A methionine on one helix of the target, a tail assembly chaperone, lay at the heart of this site, ringed by framework and loop residues of the starting nanobody. All structures and binding outcomes here were predicted, not measured.

Target sequence: MSKIVNITDKLNFEENPALQIGEMQVEVHADAETVLRLMGTFKDKDEADINTVTEMMGLLFDPEAVEQLCAMKKDGKKLSAKSLMVIVQEAMNLVMGEDSPGEQ

Starting nanobody: QWQLVESGGGLVQAGGSLRLSCTASGFTASIYLTGWYRQTAGNEREWVAFINKKGITFYADSVKGRFTISRDNAKNTVYLQMNSLKPEDTAVYYCATIALLPGSIKVYWGQGTPVTVSS

This is the structural model for those sequences.
């Protein structure tokens, strides 16, 4: 009963990665729960449709970040649906273990 | 043209082991997220284990410590070593690759390989 075992050093506690989009730095949720839920979104699909991409955005990013991404403009132009897919794919790459380009 | 072919399923007694294989053709599996789902009759498919391009592995809580995913890049093959099998592991096991392609996210599925764990 009185034995306490500290296992902290045996655990992997990593900070969430982030994407740089213009001047905005957006945290990407890369924790185990997010990975579990992401894998669940693909269980009966051959391709991510727009509803799947929207669900993935809600898993990968904070609600405030999703709102900011959807409202983002550069030179008066909104992000295209194609660009939103790129953002989701880059976030997926980070969650799946790919390092950010240009970082060590 | 992109195909995943599973093998290694069968009947095994509880406490036993099986190794599943998934061989990709038409693409290099190691540059995508590849792994395993399973499905019991009347239920939704659930994910089991995945390995990413850096070799980092992910496991469902129900299989941690018993199952090991690995790969052999020379054979374009991903393996699932299943140890200490339980009757609740009985399912059809599907290999899947989640491909991040230009403009799309696609999932390629194998045909499924049945695993039966008898008590």
């Amino acid at each position: 009963m009185s034995k306490i075992v500290n296992i902290t050093d045996k655990l992997n506690f990593e900070e969430n990665p982030a994407l740089q989009i213009g001047e905005m730095q957006v945290e990407v949720h890369a924790d185990a729960e997010t990975v579990l839920r992401l894998m669940g979104t693909f269980k009966d699909k051959d391709e991510a449709d727009i509803n799947t991409v929207t669900e993935m955005m809600g898993l990968l990013f904070d609600p405030e970040a999703v709102e900011q991404l959807c409202a983002m403009k550069k030179d008066g132009k909104k992000l295209s649906a194609k660009s939103l897919m790129v953002i989701v794919q880059e976030a997926m790459n980070l969650v799946m273990g790919e390092d950010s380009p240009g970082e060590q | 043209q992109w195909q995943l072919v599973e093998s290694g399923g069968g009947l095994v007694q509880a406490g036993g082991s099986l190794r599943l294989s998934c061989t990709a053709s038409g693409f290099t599996a190691s540059i995508y997220l590849t792994g395993w789902y399973r499905q019991t009759a009347g239920n939704e498919r659930e994910w089991v284990a995945f390995i990413n391009k850096k070799g980092i592995t992910f496991y469902a809580d129900s299989v941690k410590g018993r199952f090991t995913i690995s790969r052999d890049n020379a054979k374009n093959t991903v393996y699932l070593q299943m140890n200490s099998l339980k009757p609740e592991d009985t399912a059809v096991y599907y290999c899947a690759t989640i491909a991040l392609l230009p403009g799309s996210i696609k999932v390629y599925w194998g045909q499924g390989t049945p695993v039966t764990v008898s008590s």

Numbering runs sequentially along each chain, not by an antibody scheme. Every edit was to the binder, and each mutant was compared with the parent, the best design up to that point.

## Mutant 1

The edits were K to R at position 53, L to Y at 100 and S to Y at 104. K53 had touched target E98, L100 target M92 and N93, and the S104 backbone target Q89. In silico, this looked like a downgrade. Y104 kept that backbone hydrogen bond, but R53 and Y100 only grazed the target, suggesting looser packing.

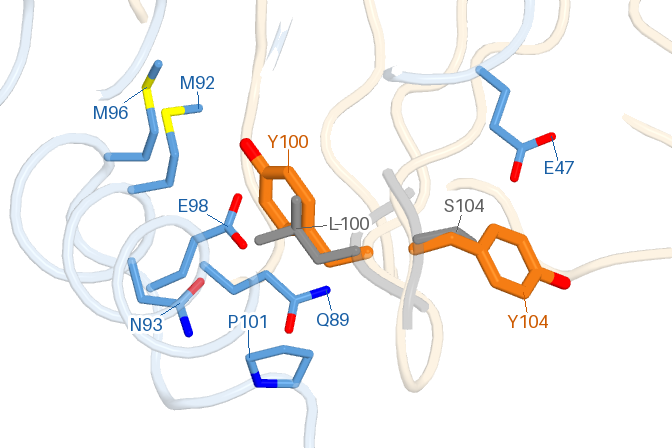
L to Y at 100 and S to Y at 104, old side chains gray and new orange, with target residues including Q89, M92 and N93 in blue. In every panel, a dashed line is a polar contact in that particular model; the text counts only contacts that most of the models share.

## Mutant 2

L to V at position 33 shortened a side chain resting on target M39 and M96. The modelled grip was about as firm as the parent's. V33 made no stable contact, so leucine's reach seemed dispensable, but the edit was not kept.

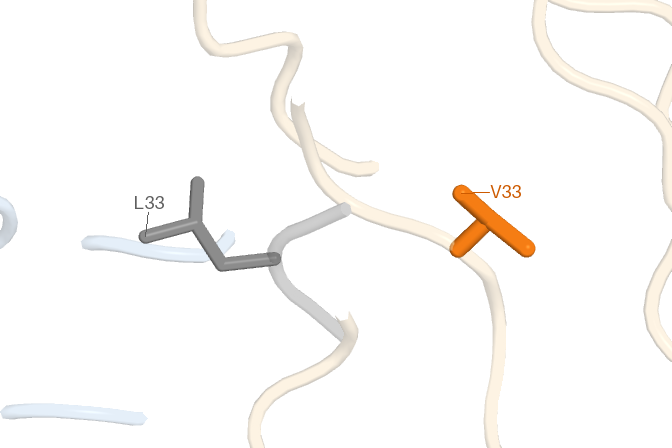
L to V at 33, with the old binder overlaid on the new pose and no target residue near enough to draw.

## Mutant 3

F to Y at position 58 and K to R at 106 changed the partners of target V35 and E47, respectively. Affinity was predicted to stay put, and the parent stood. Y58 added target A32 and R106 formed a salt bridge with E47, to no evident net benefit.

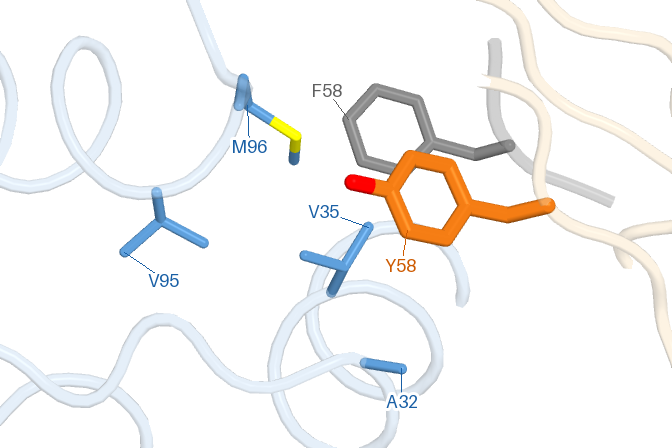
F to Y at 58, with target A32 and V35.

## Mutant 4

This combined Y to V at position 32, N to S at 52 and I to L at 56. Only N52 had held a steady contact, lying against target M96 and hydrogen-bonding to its backbone. The mutant was a stronger predicted binder and became the parent.

V32 and S52 both met M96, while L56 brushed target V95. Binder K54 gained hydrogen bonds to the target backbone at L94 and M96. Smaller side chains may have let CDR2 settle closer, though no edit was isolated.

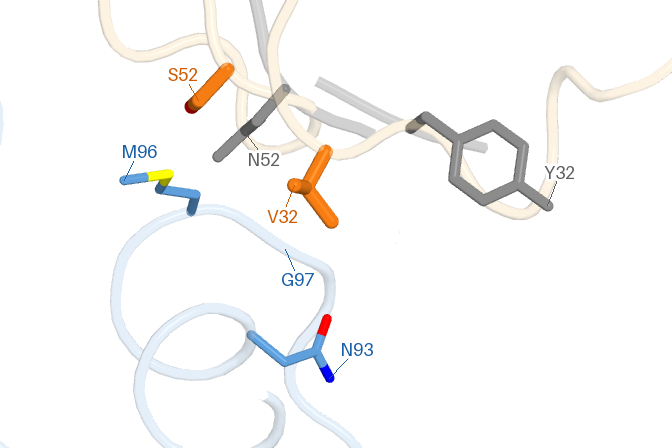
Y to V at 32 and N to S at 52, with target N93, M96 and G97.

## Mutant 5

K to F at position 54 came with G to H at 103. K54 had lain along target L94 to G97, and G103 had skimmed target M85 and Q89. Computationally it was a wash, and neither was kept. H103 reached target K82, and F54 gained target N93 and E98 but lost lysine's hydrogen bonds, perhaps an even trade.

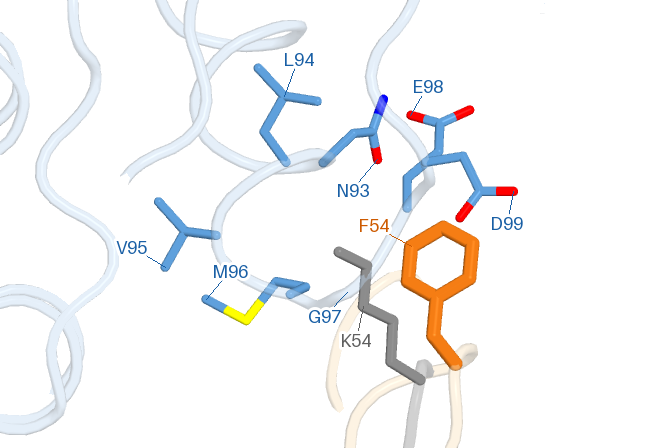
K to F at 54, with target N93 through D99.

## Mutant 6

The edits were F to M at position 50, L to I at 101 and K to H at 106, where the old residues met target M39, Q89 and E47, respectively. The resulting binder was predicted to grip less firmly. All three kept those partners, and M50 and H106 added others. However, binder W47 lost target M39 and binder Y37 lost its packing against target K43, so the framework may have seated less well.

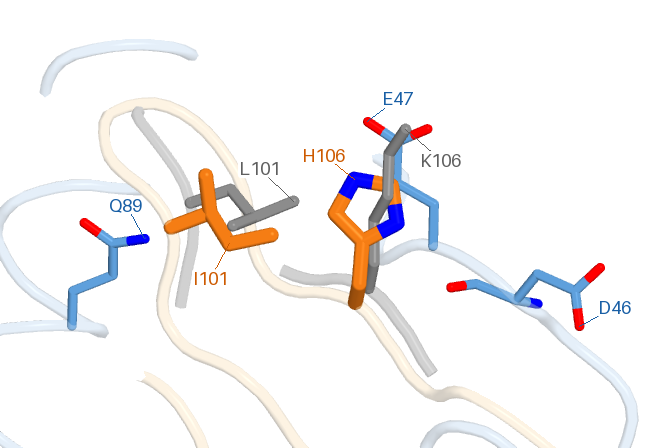
K to H at 106 and L to I at 101, with target D46, E47 and Q89.

## Mutant 7

L to F at position 33, F to W at 50 and I to F at 98 enlarged residues touching target M96, M39 and F42, respectively. Predicted affinity fell sharply. No reliable complex emerged; plausibly the combined bulk could not fit against the helices.

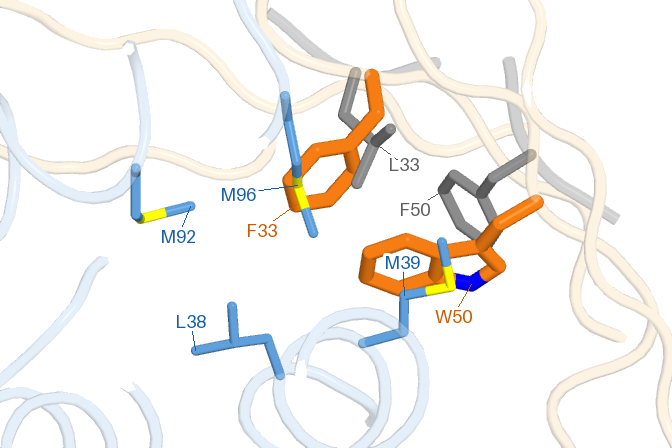
L to F at 33 and F to W at 50, with target L38, M39, M92 and M96.

## Mutant 8

S to H at position 52 replaced the serine beside target M96. This was a far weaker binder in the prediction, and could not be placed with confidence. An imidazole ring probably needed more room than the close approach of CDR2 allowed.

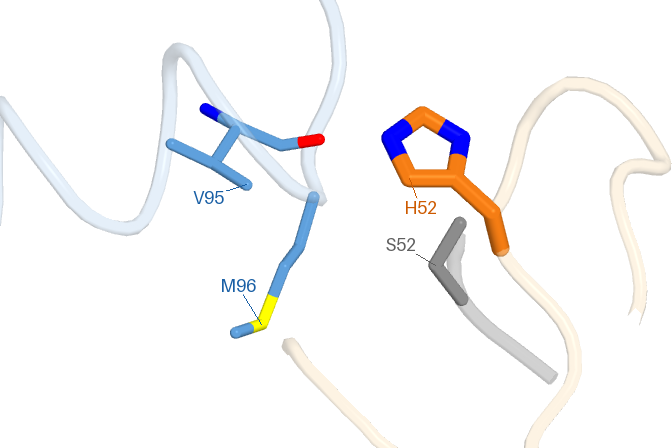
S to H at 52, overlaid on the parent's pose, with target V95 and M96.

## Mutant 9

K to Y at position 54 and G to V at 103 revisited the residues near target M96 and M85, alongside V to I at 107, which touched target F42 and D46. In silico the result looked level, so the parent stayed. Y54 hydrogen-bonded to target N93, V103 reached target K82, and I107 added target K45 and E47. Lost CDR2 backbone bonds may have offset these gains.

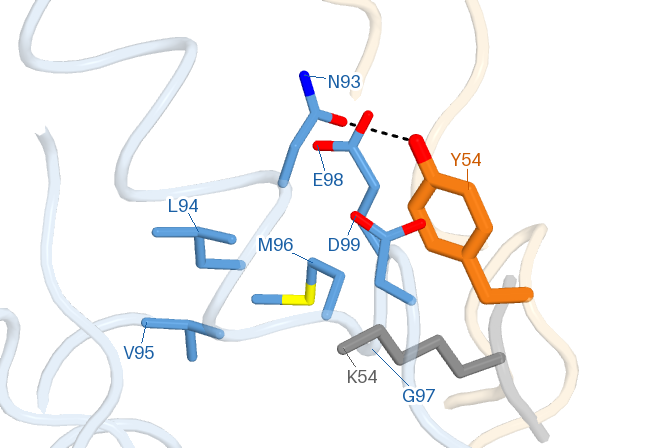
K to Y at 54, with target N93 through D99.

## Mutant 10

V to Y at position 32 and S to L at 52 altered neighbours of target M96, while V to I at 107 recurred beside target F42. The modelled grip weakened. Y32 hydrogen-bonded to target N93 and E98, and I107 behaved as before, but L52 scarcely reached M96 and CDR2 lost bonds to the target backbone. Crowding at 52 would fit the histidine result, though it was not isolated here.

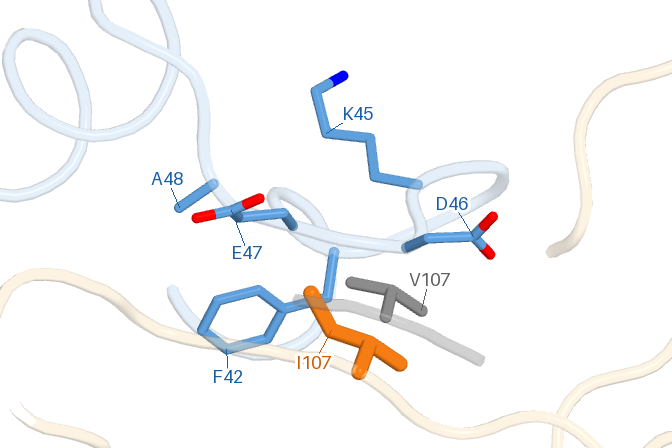
V to I at 107, with target F42 and K45 through A48.

## Mutant 11

S to A at position 104 removed the hydroxyl from a residue touching target E47 and hydrogen-bonding to target Q89. Affinity was expected to hold steady, and the parent remained. A104 lost E47 but kept the Q89 bond, which uses the binder's backbone and so apparently did not need serine.

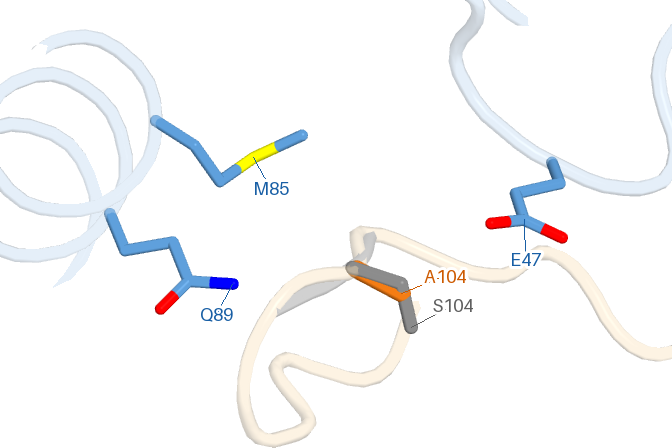
S to A at 104, with target E47, M85 and Q89.

## Mutant 12

L to K at position 33 and I to F at 98 changed residues lying against target M96 and F42, respectively. The mutant was computed to be a much weaker binder. F98 touched target M39 and F42, but K33 left M96, and binder S52 lost it too. A charge among methionines, a rigid ring at 98, or both could have been responsible.

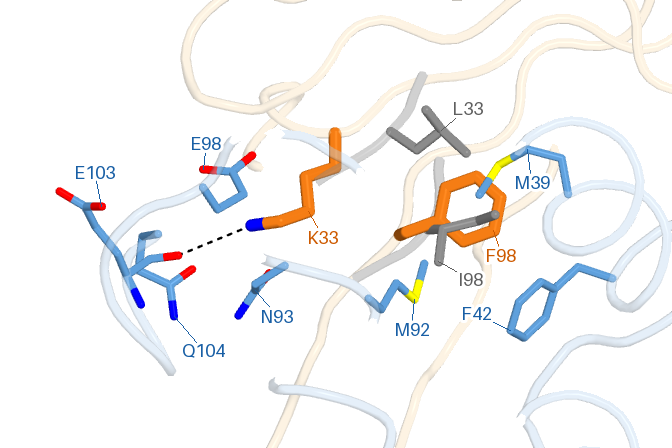
I to F at 98 and L to K at 33, with target M39, F42, N93 and E98.

## Mutant 13

I to S at position 105 replaced a side chain nestled among target F42, A48, M56, M85 and Q89. In silico this was a severe downgrade, with no dependable binding mode. A small polar serine presumably left that largely hydrophobic pocket unfilled.

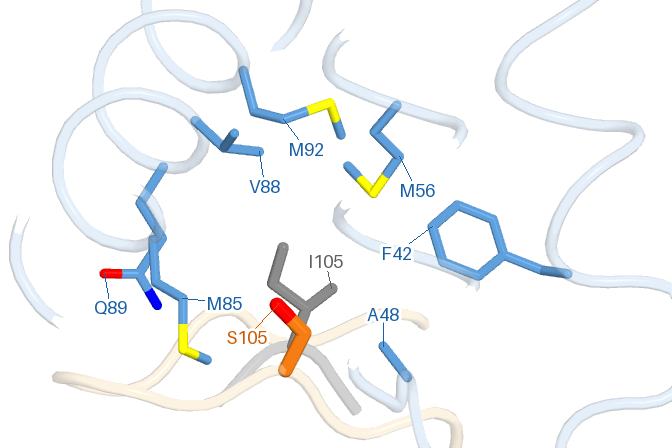
I to S at 105, with target F42, A48, M56, M85 and Q89.

## Mutant 14

F to Y at position 58 returned alone, where the ring now touched target V35 and L36. It yielded a firmer predicted grip and became the parent. Y58 kept both contacts and added target A32, probably covering more of that helix. Mutant 3 had made the same contact without benefit; its different parent or accompanying edit might explain that.

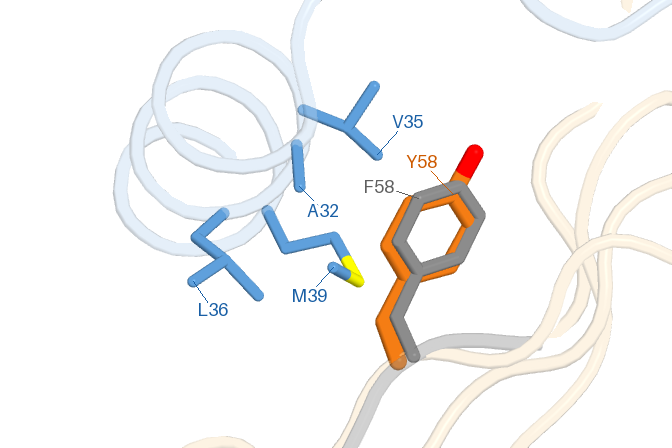
F to Y at 58, with target A32, V35, L36 and M39.

## Mutant 15

G to I at position 103 added a side chain where glycine had only brushed target M85 and Q89. Affinity was predicted to decrease. I103 reached target K82, while binder V32 lost target M96. Histidine and valine had also reached K82, in combinations that came out level, so the cause was unclear.

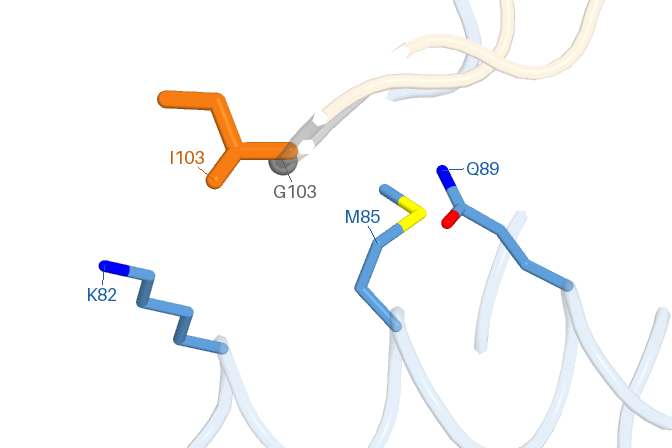
G to I at 103, with target K82, M85 and Q89.

## Mutant 16

I to M at position 98 came with S to R at 104. I98 had touched target F42, and S104 target E47 and Q89. The mutant was a stronger predicted binder, and both edits were kept.

M98 spanned target M39, F42 and M92, while R104 formed a salt bridge with E47 and retained the backbone bond to Q89. Flexible hydrophobic packing and charge pairing could each have helped; their shares were not separated.

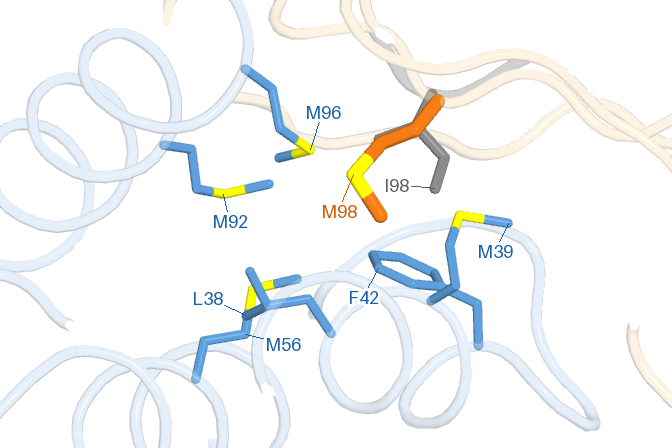
I to M at 98, with target M39, F42 and M92.

## The resulting design

Mutant 16 was the best overall, predicted to bind far better than the start, with a confidently modelled interface. It carried forward V32, S52, L56, Y58, M98 and R104.

Final sequence: QWQLVESGGGLVQAGGSLRLSCTASGFTASIVLTGWYRQTAGNEREWVAFISKKGLTYYADSVKGRFTISRDNAKNTVYLQMNSLKPEDTAVYYCATMALLPGRIKVYWGQGTPVTVSS

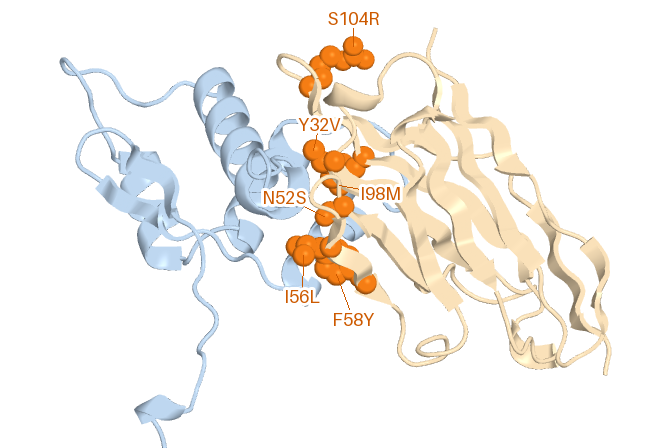
The final complex, target pale blue and binder pale orange, with side chains that differ from the start as orange spheres.

The predictions favored hydrophobic cover for this methionine-rich surface: binder I105 in the pocket by target F42, M56 and M85, binder F50 and a flexible M98 against target M39, and binder Y58 over target A32 and V35. Beside target M96 they favored compact residues, V32 and S52, with CDR2 hydrogen-bonded to the target backbone. CDR3 was secured by backbone bonds to target D46, A48 and Q89, and a positive charge at binder 104 suited target E47.

They disfavored a small polar residue at binder 105, bulk at 52, isoleucine at 103, and combinations pairing phenylalanine at 98 with an aromatic or charged residue at 33. Extra contacts at the rim brought no predicted gain when CDR2's existing backbone bonds were lost in exchange.